A tyrosine on a β-strand of the target, a SnoaL-like domain-containing protein from Alphaproteobacteria, offers a binder both an aromatic ring and a hydroxyl group. It shares a largely β-sheet surface with valines, leucines, histidines and a few charged residues. The starting design, an 81-residue minibinder, lays two helices across this surface.

Target sequence: MADIRDITAAYVAAFDARDLDKVSRFFAEDFELTDPKVSALSPKRDVIAYIKELFDANDNLSFVAHRILADSNASVIHFTLTLGETVLDGVDLITWDGEQMTSMHAYLVPRS

Starting binder sequence: EEEEEEEDLEDFTPEDLLIILRIIAKANGGDGKPFKQILKIIKEYIKKNPDIKEFFKELKDEEGDEDMRELYEILIEILSQ

In silico complex, binder last:
Amino acid sequence: MADIRDITAAYVAAFDARDLDKVSRFFAEDFELTDPKVSALSPKRDVIAYIKELFDANDNLSFVAHRILADSNASVIHFTLTLGETVLDGVDLITWDGEQMTSMHAYLVPRS
Amino acid sequence: EEEEEEEDLEDFTPEDLLIILRIIAKANGGDGKPFKQILKIIKEYIKKNPDIKEFFKELKDEEGDEDMRELYEILIEILSQ
């Protein structure tokens, strides 16, 4: 049984690889995503469509975790997200139910 | 080209915590809920680093946002245990 830190790292790798199938396996059915463009986007099918649009819109995408923190049923990712020429510093605050993600709040700011 | 391995939690520095908190503060519209979750994850680190307590006191003094001030007060309180 993998711990939440390891599962979070696997999610990061799947997202960086643009592997929608693997990314989707992390989401609970009622998963909710909040980021600067969406608020409590749910259910997981709608989040997957949103992520697909992000992948399709950006020829150059990378998602690099600098730190992953984990405790109990929560994790935090400090990361850099590159979308074409745009570079963002960010934090994902994630809650888990077992190995399934139940919510994510993505906090993103432009790198100065 | 070299790969850099993930570092474990023991290498987590006060500067890493500040970066995380500042990103949330810049991006967040005053919601204190995410700070409580991050505090649960890092509370052992915070308790071991008393310099962080003084830093949060300084941040609180500079902060005009009421939700952020409340968060800093919670952090200071946890570090006082």

Binder helix 1 runs from target Arg67 past His78 and Val91 to Tyr107 and Val109, while helix 2 covers Leu93, Val76 and Leu69. Each step mutates the current lead, the best binder so far, and is judged against it. All structures and outcomes here are computed predictions, untested by experiment.

In step 1, I20F underperforms the starting design in silico. Binder Ile20, in helix 1, rests against target His78 and Val91, whereas the phenylalanine variant cannot be placed reliably on the target. A rigid aromatic ring may be too bulky for this space, and isoleucine stays.

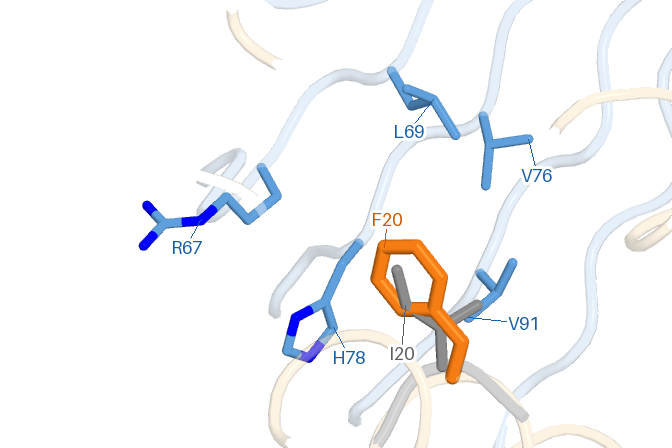
I20F near target His78 and Val91, with the old side chain in gray, the new one in orange and target residues in blue. Dashes in these pictures mark polar contacts in a single prediction; the text goes by what most predictions agree on, which may be fewer bonds.

Step 2 combines L9I and I24M, and the modelled interface is essentially unchanged. Binder loop position 9 makes no lasting target contact with either side chain. In helix 1, methionine meets target Val91 and Tyr107 just as isoleucine does, suggesting that either nonpolar residue serves. Neither mutation is kept.

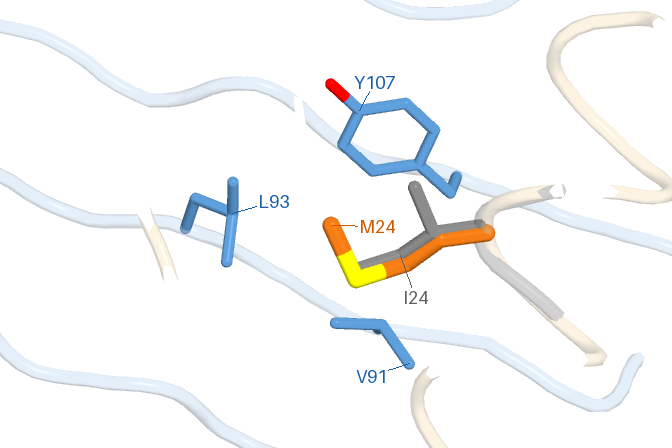
I24M beside target Val91, Leu93 and Tyr107.

With P34V, step 3 is expected to bind about as well as the current lead. Binder Pro34, in helix 2, touches target Leu93 and Tyr107. Valine keeps only the tyrosine contact, and binder Asn28 loses its own contact with that residue. These losses appear to cost little, but the mutation is not adopted.

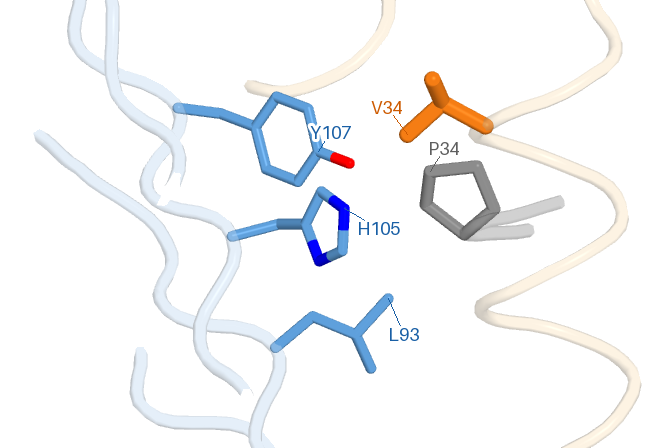
P34V with target Leu93, His105 and Tyr107.

Step 4 pairs K26W with A27M, and the modelled interface deteriorates sharply. Where helix 1 gives way to a loop, binder Lys26 lies against target Val109 and binder Ala27 against Tyr107. The variant has no dependable binding geometry and is discarded. Crowding by the larger side chains is plausible, although their effects cannot be separated.

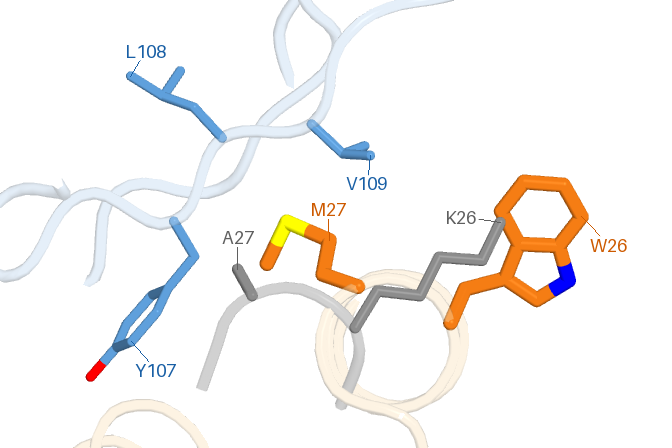
K26W and A27M near target Tyr107, Leu108 and Val109.

K26V, in step 5, performs on a par with the current lead in silico. Valine preserves the contact with target Val109, so the lysine's charge seems dispensable. In helix 2, binder Tyr45 gains contact with target Leu69 and a hydrogen bond to the Ala70 backbone, without net benefit. The starting design remains the current lead.

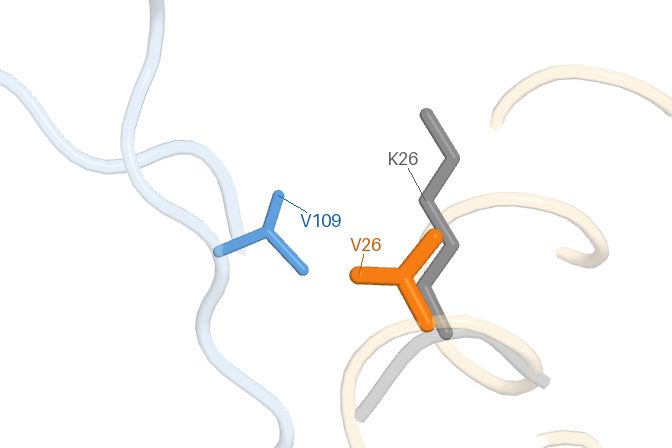
K26V next to target Val109.

Step 6 introduces K26R, and the modelled interface improves. Arginine still lies against target Val109 and also hydrogen bonds to the backbone of Pro110, a natural role for a long side chain ending in hydrogen-bond donors. Binder Tyr45 again engages target Leu69 and Ala70. The Pro110 bond distinguishes this variant from K26V, though that does not establish it as the cause. K26R is carried forward.

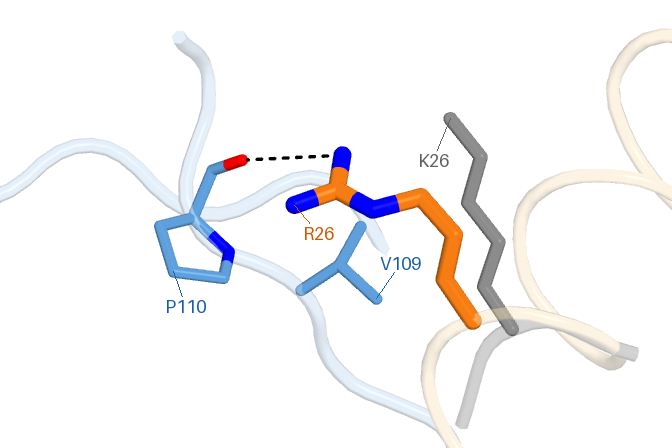
K26R with target Val109 and Pro110.

The step 7 variant, carrying I38M and Y45V, is expected to be a weaker binder. In helix 2, Ile38 spans target Val76 and Leu93, while methionine retains only Leu93. Valine at binder position 45 gives up the tyrosine's contact with target Leu69 and its hydrogen bonds to Arg5 and the Ala70 backbone. Either mutation could loosen the seating of this helix, and both are dropped.

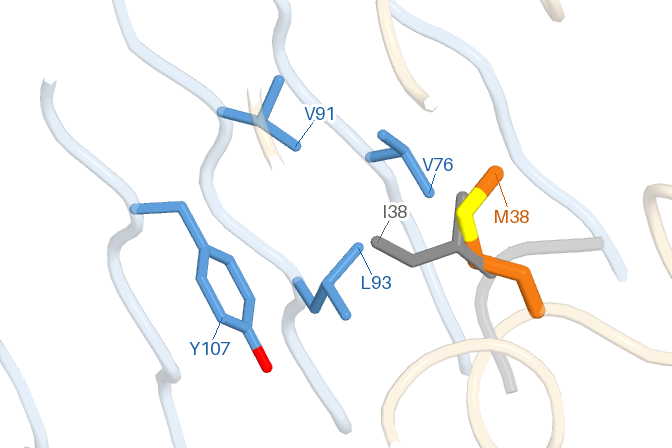
I38M among target Val76, Val91, Leu93 and Tyr107.

In step 8, D16E causes the modelled interface to deteriorate. Binder Asp16, in helix 1, forms a salt bridge with target Arg67, and the glutamate variant yields no trustworthy pose. Since the charge is conserved, the extra methylene may fit poorly among the present neighbouring side chains. The current lead stands.

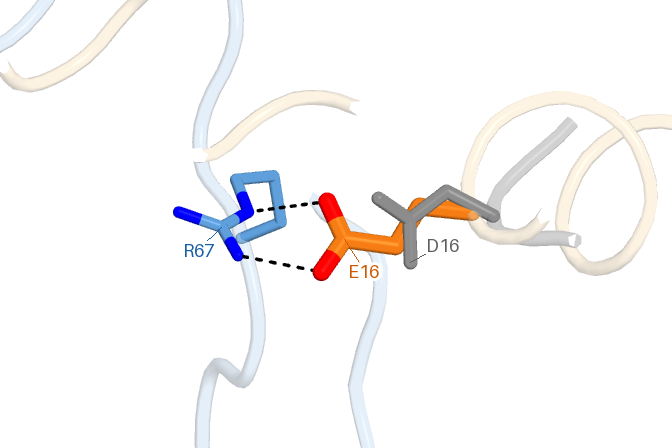
D16E beside target Arg67.

Step 9 brings I19V and A27S, which together outperform the current lead in silico. Shortening binder residue 19 in helix 1 leaves it only grazing target His78, while Ser27 maintains the loop's contact with Tyr107. Nearby, binder Pro34 shifts from target Tyr107 to His105, and the tyrosine gains contact with binder Ile38 and a hydrogen bond to the Phe35 backbone. This rearrangement may underlie the gain, but neither mutation can be credited alone. Both are retained.

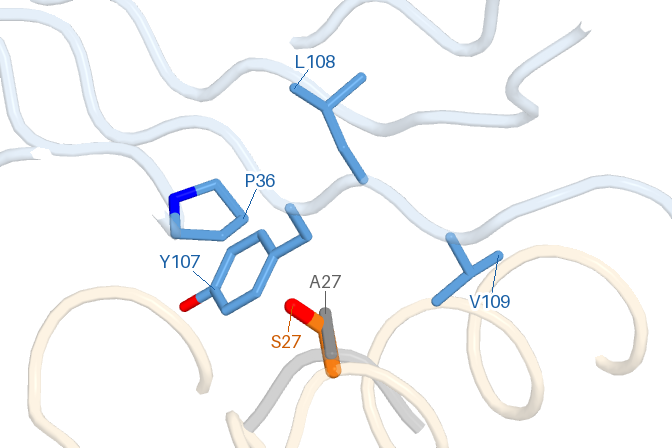
A27S near target Pro36, Tyr107, Leu108 and Val109.

P34G, in step 10, gives what is expected to be a weaker binder and is set aside. Proline now sits against target His105, whereas glycine only brushes Leu93 and Tyr107, and the hydrogen bond from the binder's Phe35 backbone to Tyr107 disappears. Given that valine is tolerated in step 3, the penalty probably reflects lost side-chain bulk or added flexibility.

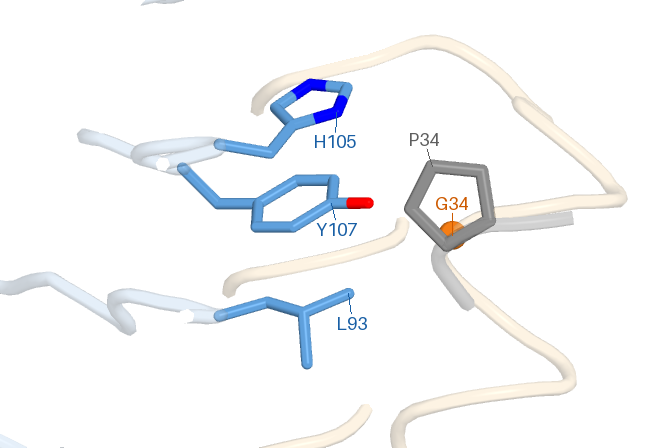
P34G with target Leu93, His105 and Tyr107.

Step 11 makes F12Q and D16N, and the variant underperforms in silico. Binder Phe12, in the loop before helix 1, contacts target Arg67 and Leu69, but glutamine reaches only Leu69. Neutral Asn16 touches Arg67 without forming the salt bridge. Helix 2 also loses contact with target Ala74 and Val76. Lost charge pairing and poorer packing are both possible causes, and neither mutation is kept.

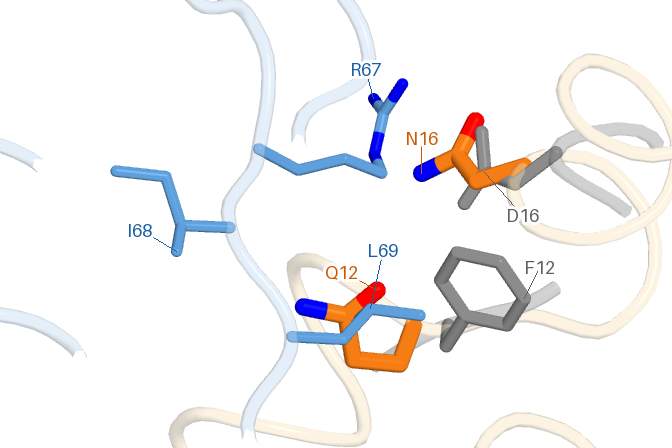
F12Q and D16N alongside target Arg67, Ile68 and Leu69.

With S27W and E44Y in step 12, the design is expected to be a much weaker binder. Binder Ser27 lies against target Tyr107, and Glu44, in helix 2, is near the similarly charged target Asp71. Although tyrosine removes that negative charge, no convincing complex emerges, and the pair is rejected. As in step 4, a large residue at position 27 is a suspect, but neither step isolates it.

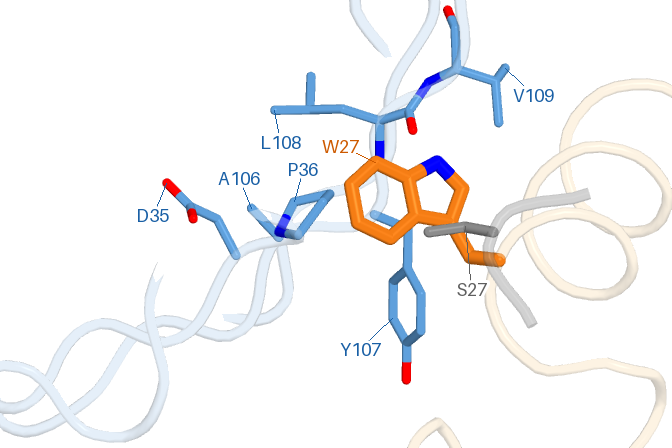
S27W, with the variant laid onto the earlier design's pose, near target Pro36, Tyr107 and Leu108.

Step 13, D11E, leaves the modelled interface about as good as before. Binder Asp11, a loop residue, only skims target Arg67, while Glu11 hydrogen bonds to it through its backbone. The added bond brings no evident advantage, so aspartate stays.

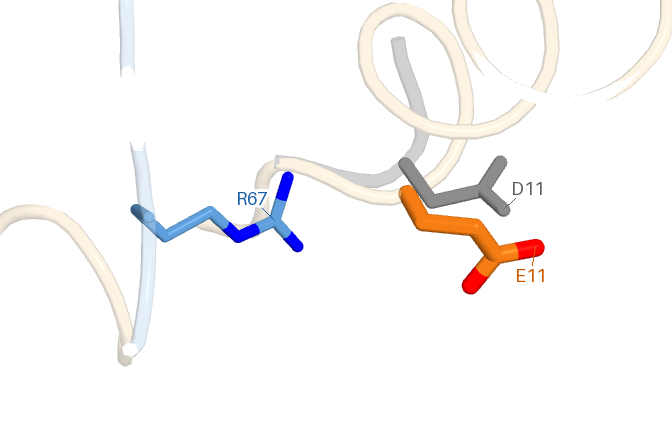
D11E next to target Arg67.

In step 14, I38V and I42Y together underperform in silico. Binder Ile38 is wedged against target Val76, Leu93 and Tyr107, but the shorter valine hardly reaches the first two. Further along helix 2, Tyr42 loses the isoleucine's faint contact with target Leu69. The hydrogen bonds from binder Arg26 and Phe35 also vanish. Underfilling at position 38 is a reasonable inference, though the tyrosine may contribute, and the current lead is unchanged.

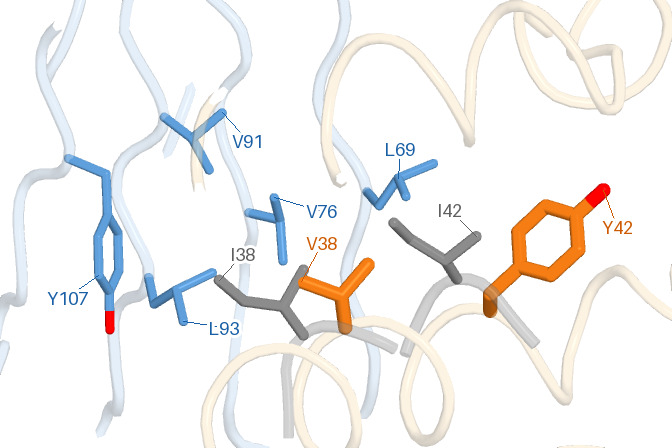
I38V and I42Y with target Leu69, Val76, Leu93 and Tyr107.

R26A, in step 15, is expected to leave binding much the same. Alanine still touches target Val109 but cannot bond to the Pro110 backbone, and binder Tyr45 loses its hydrogen bond to target Arg5. Both bonds thus seem dispensable in this background, which leaves the gain in step 6 without a clear explanation. Arg26 is retained.

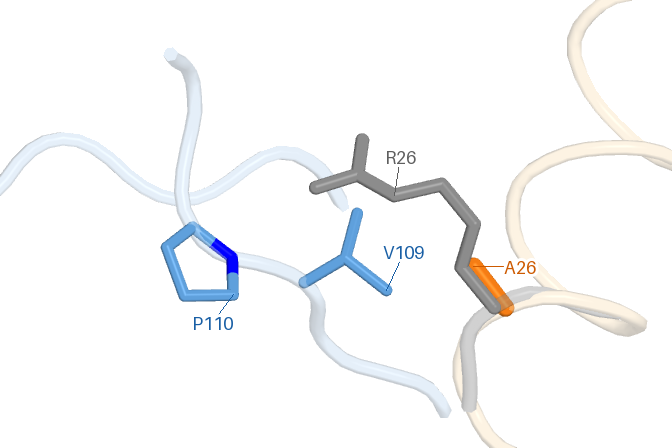
R26A beside target Val109 and Pro110.

Step 16 couples F12I with D16E, and the modelled interface improves. Binder Ile12 touches target Arg67 and Leu69 more lightly than phenylalanine does, while Glu16 preserves the salt bridge to Arg67. D16E alone is unfavorable in step 8, so its effect depends on context. The smaller residue 12 may make room for glutamate, although the step 9 mutations are also present now. Both mutations join the current lead.

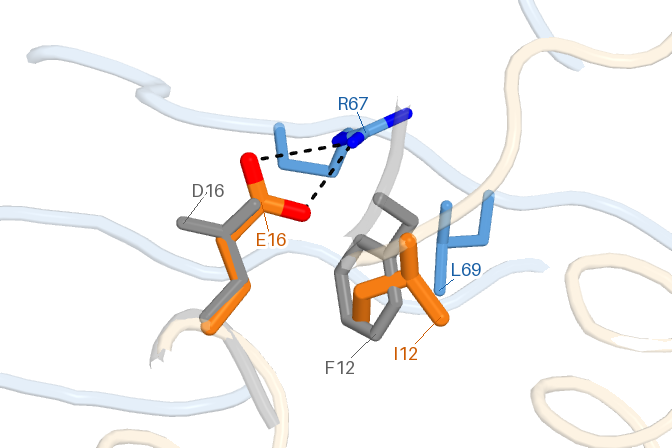
F12I and D16E near target Arg67 and Leu69.

In step 17, L9D roughly matches the current lead in silico. Binder Leu9 makes marginal contact with target Arg5, and aspartate instead makes marginal contact with Arg67, without a salt bridge. This loop position appears peripheral, consistent with step 2, and leucine remains.

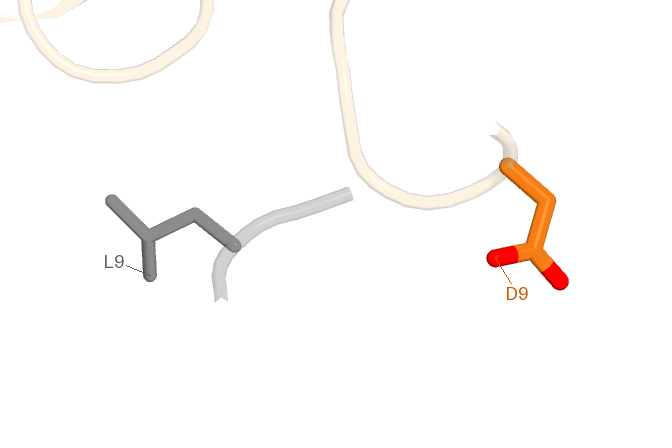
L9D, with the old binder laid onto the new pose and no target residue close enough to draw.

V19L, in step 18, makes no appreciable difference to the modelled interface. Leucine, like valine, scarcely reaches target His78. Binder Glu16 gains packing against target Arg67 and a hydrogen bond to His78, but the Phe35 backbone loses its bond to target Tyr107. These changes may offset one another, and valine is kept.

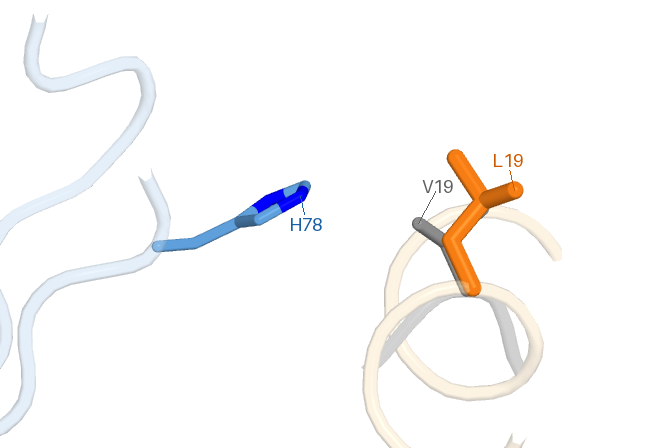
V19L next to target His78.

Step 19 introduces D31P, and the variant is expected to be a stronger binder. Asp31, in the loop between the two binder helices, has no persistent target contact, whereas Pro31 hydrogen bonds to target Tyr107 through its backbone. The bonds from binder Phe35 to Tyr107 and from Arg26 to target Pro110 are lost. Proline restricts backbone motion and may hold the loop with a carbonyl facing the tyrosine hydroxyl. The mutation is adopted.

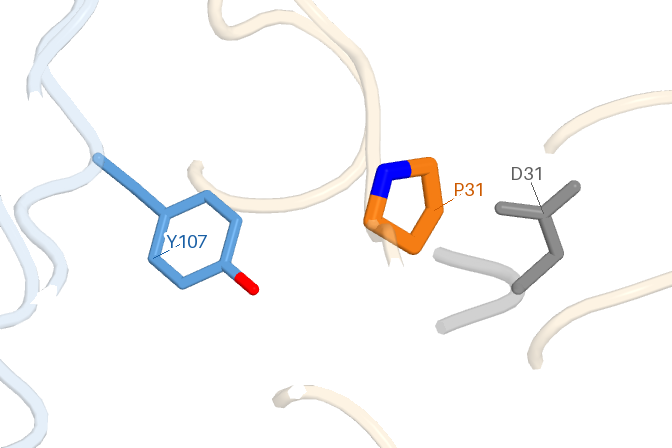
D31P near target Tyr107, with the old binder laid onto the new pose.

The best design overall carries F12I, D16E, I19V, K26R, A27S and D31P. It outperforms the starting design in silico by a wide margin, and its interface is predicted with confidence.

Final binder sequence: EEEEEEEDLEDITPEELLVILRIIARSNGGPGKPFKQILKIIKEYIKKNPDIKEFFKELKDEEGDEDMRELYEILIEILSQ

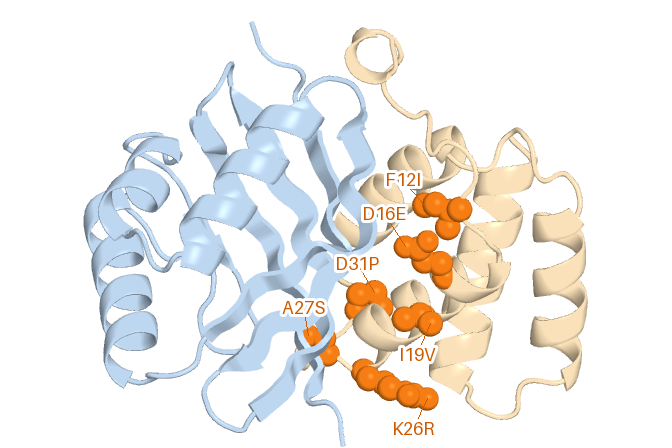
The final complex, with the target in pale blue, the binder in pale orange and side chains that differ from the start as orange spheres.

Against this target, the predictions favor an aliphatic core laid across the sheet. Binder Ile20, Ile23 and Ile24 together cover target His78, Val91 and Tyr107, while Ile38 and Ile41 cover Leu69, Val76 and Leu93. At one edge, binder Tyr45 supplies a ring for target Leu69 and a hydrogen bond to the Ala70 backbone. An acidic residue at binder position 16 pairs with target Arg67, with glutamate favored in the company of Ile12. Around target Tyr107, the preferred binder has a small residue at 27, proline at 31, and proline or possibly valine at 34. Binder positions 9, 11 and 19 are more permissive, and position 26 accepts several side chains against target Val109.

The predictions disfavor phenylalanine at binder position 20 and glycine at 34. On the less certain evidence of paired mutations, they also argue against bulk at 27, losing the charge at 16, and replacing Ile38 or Tyr45 with side chains that cover less of the sheet.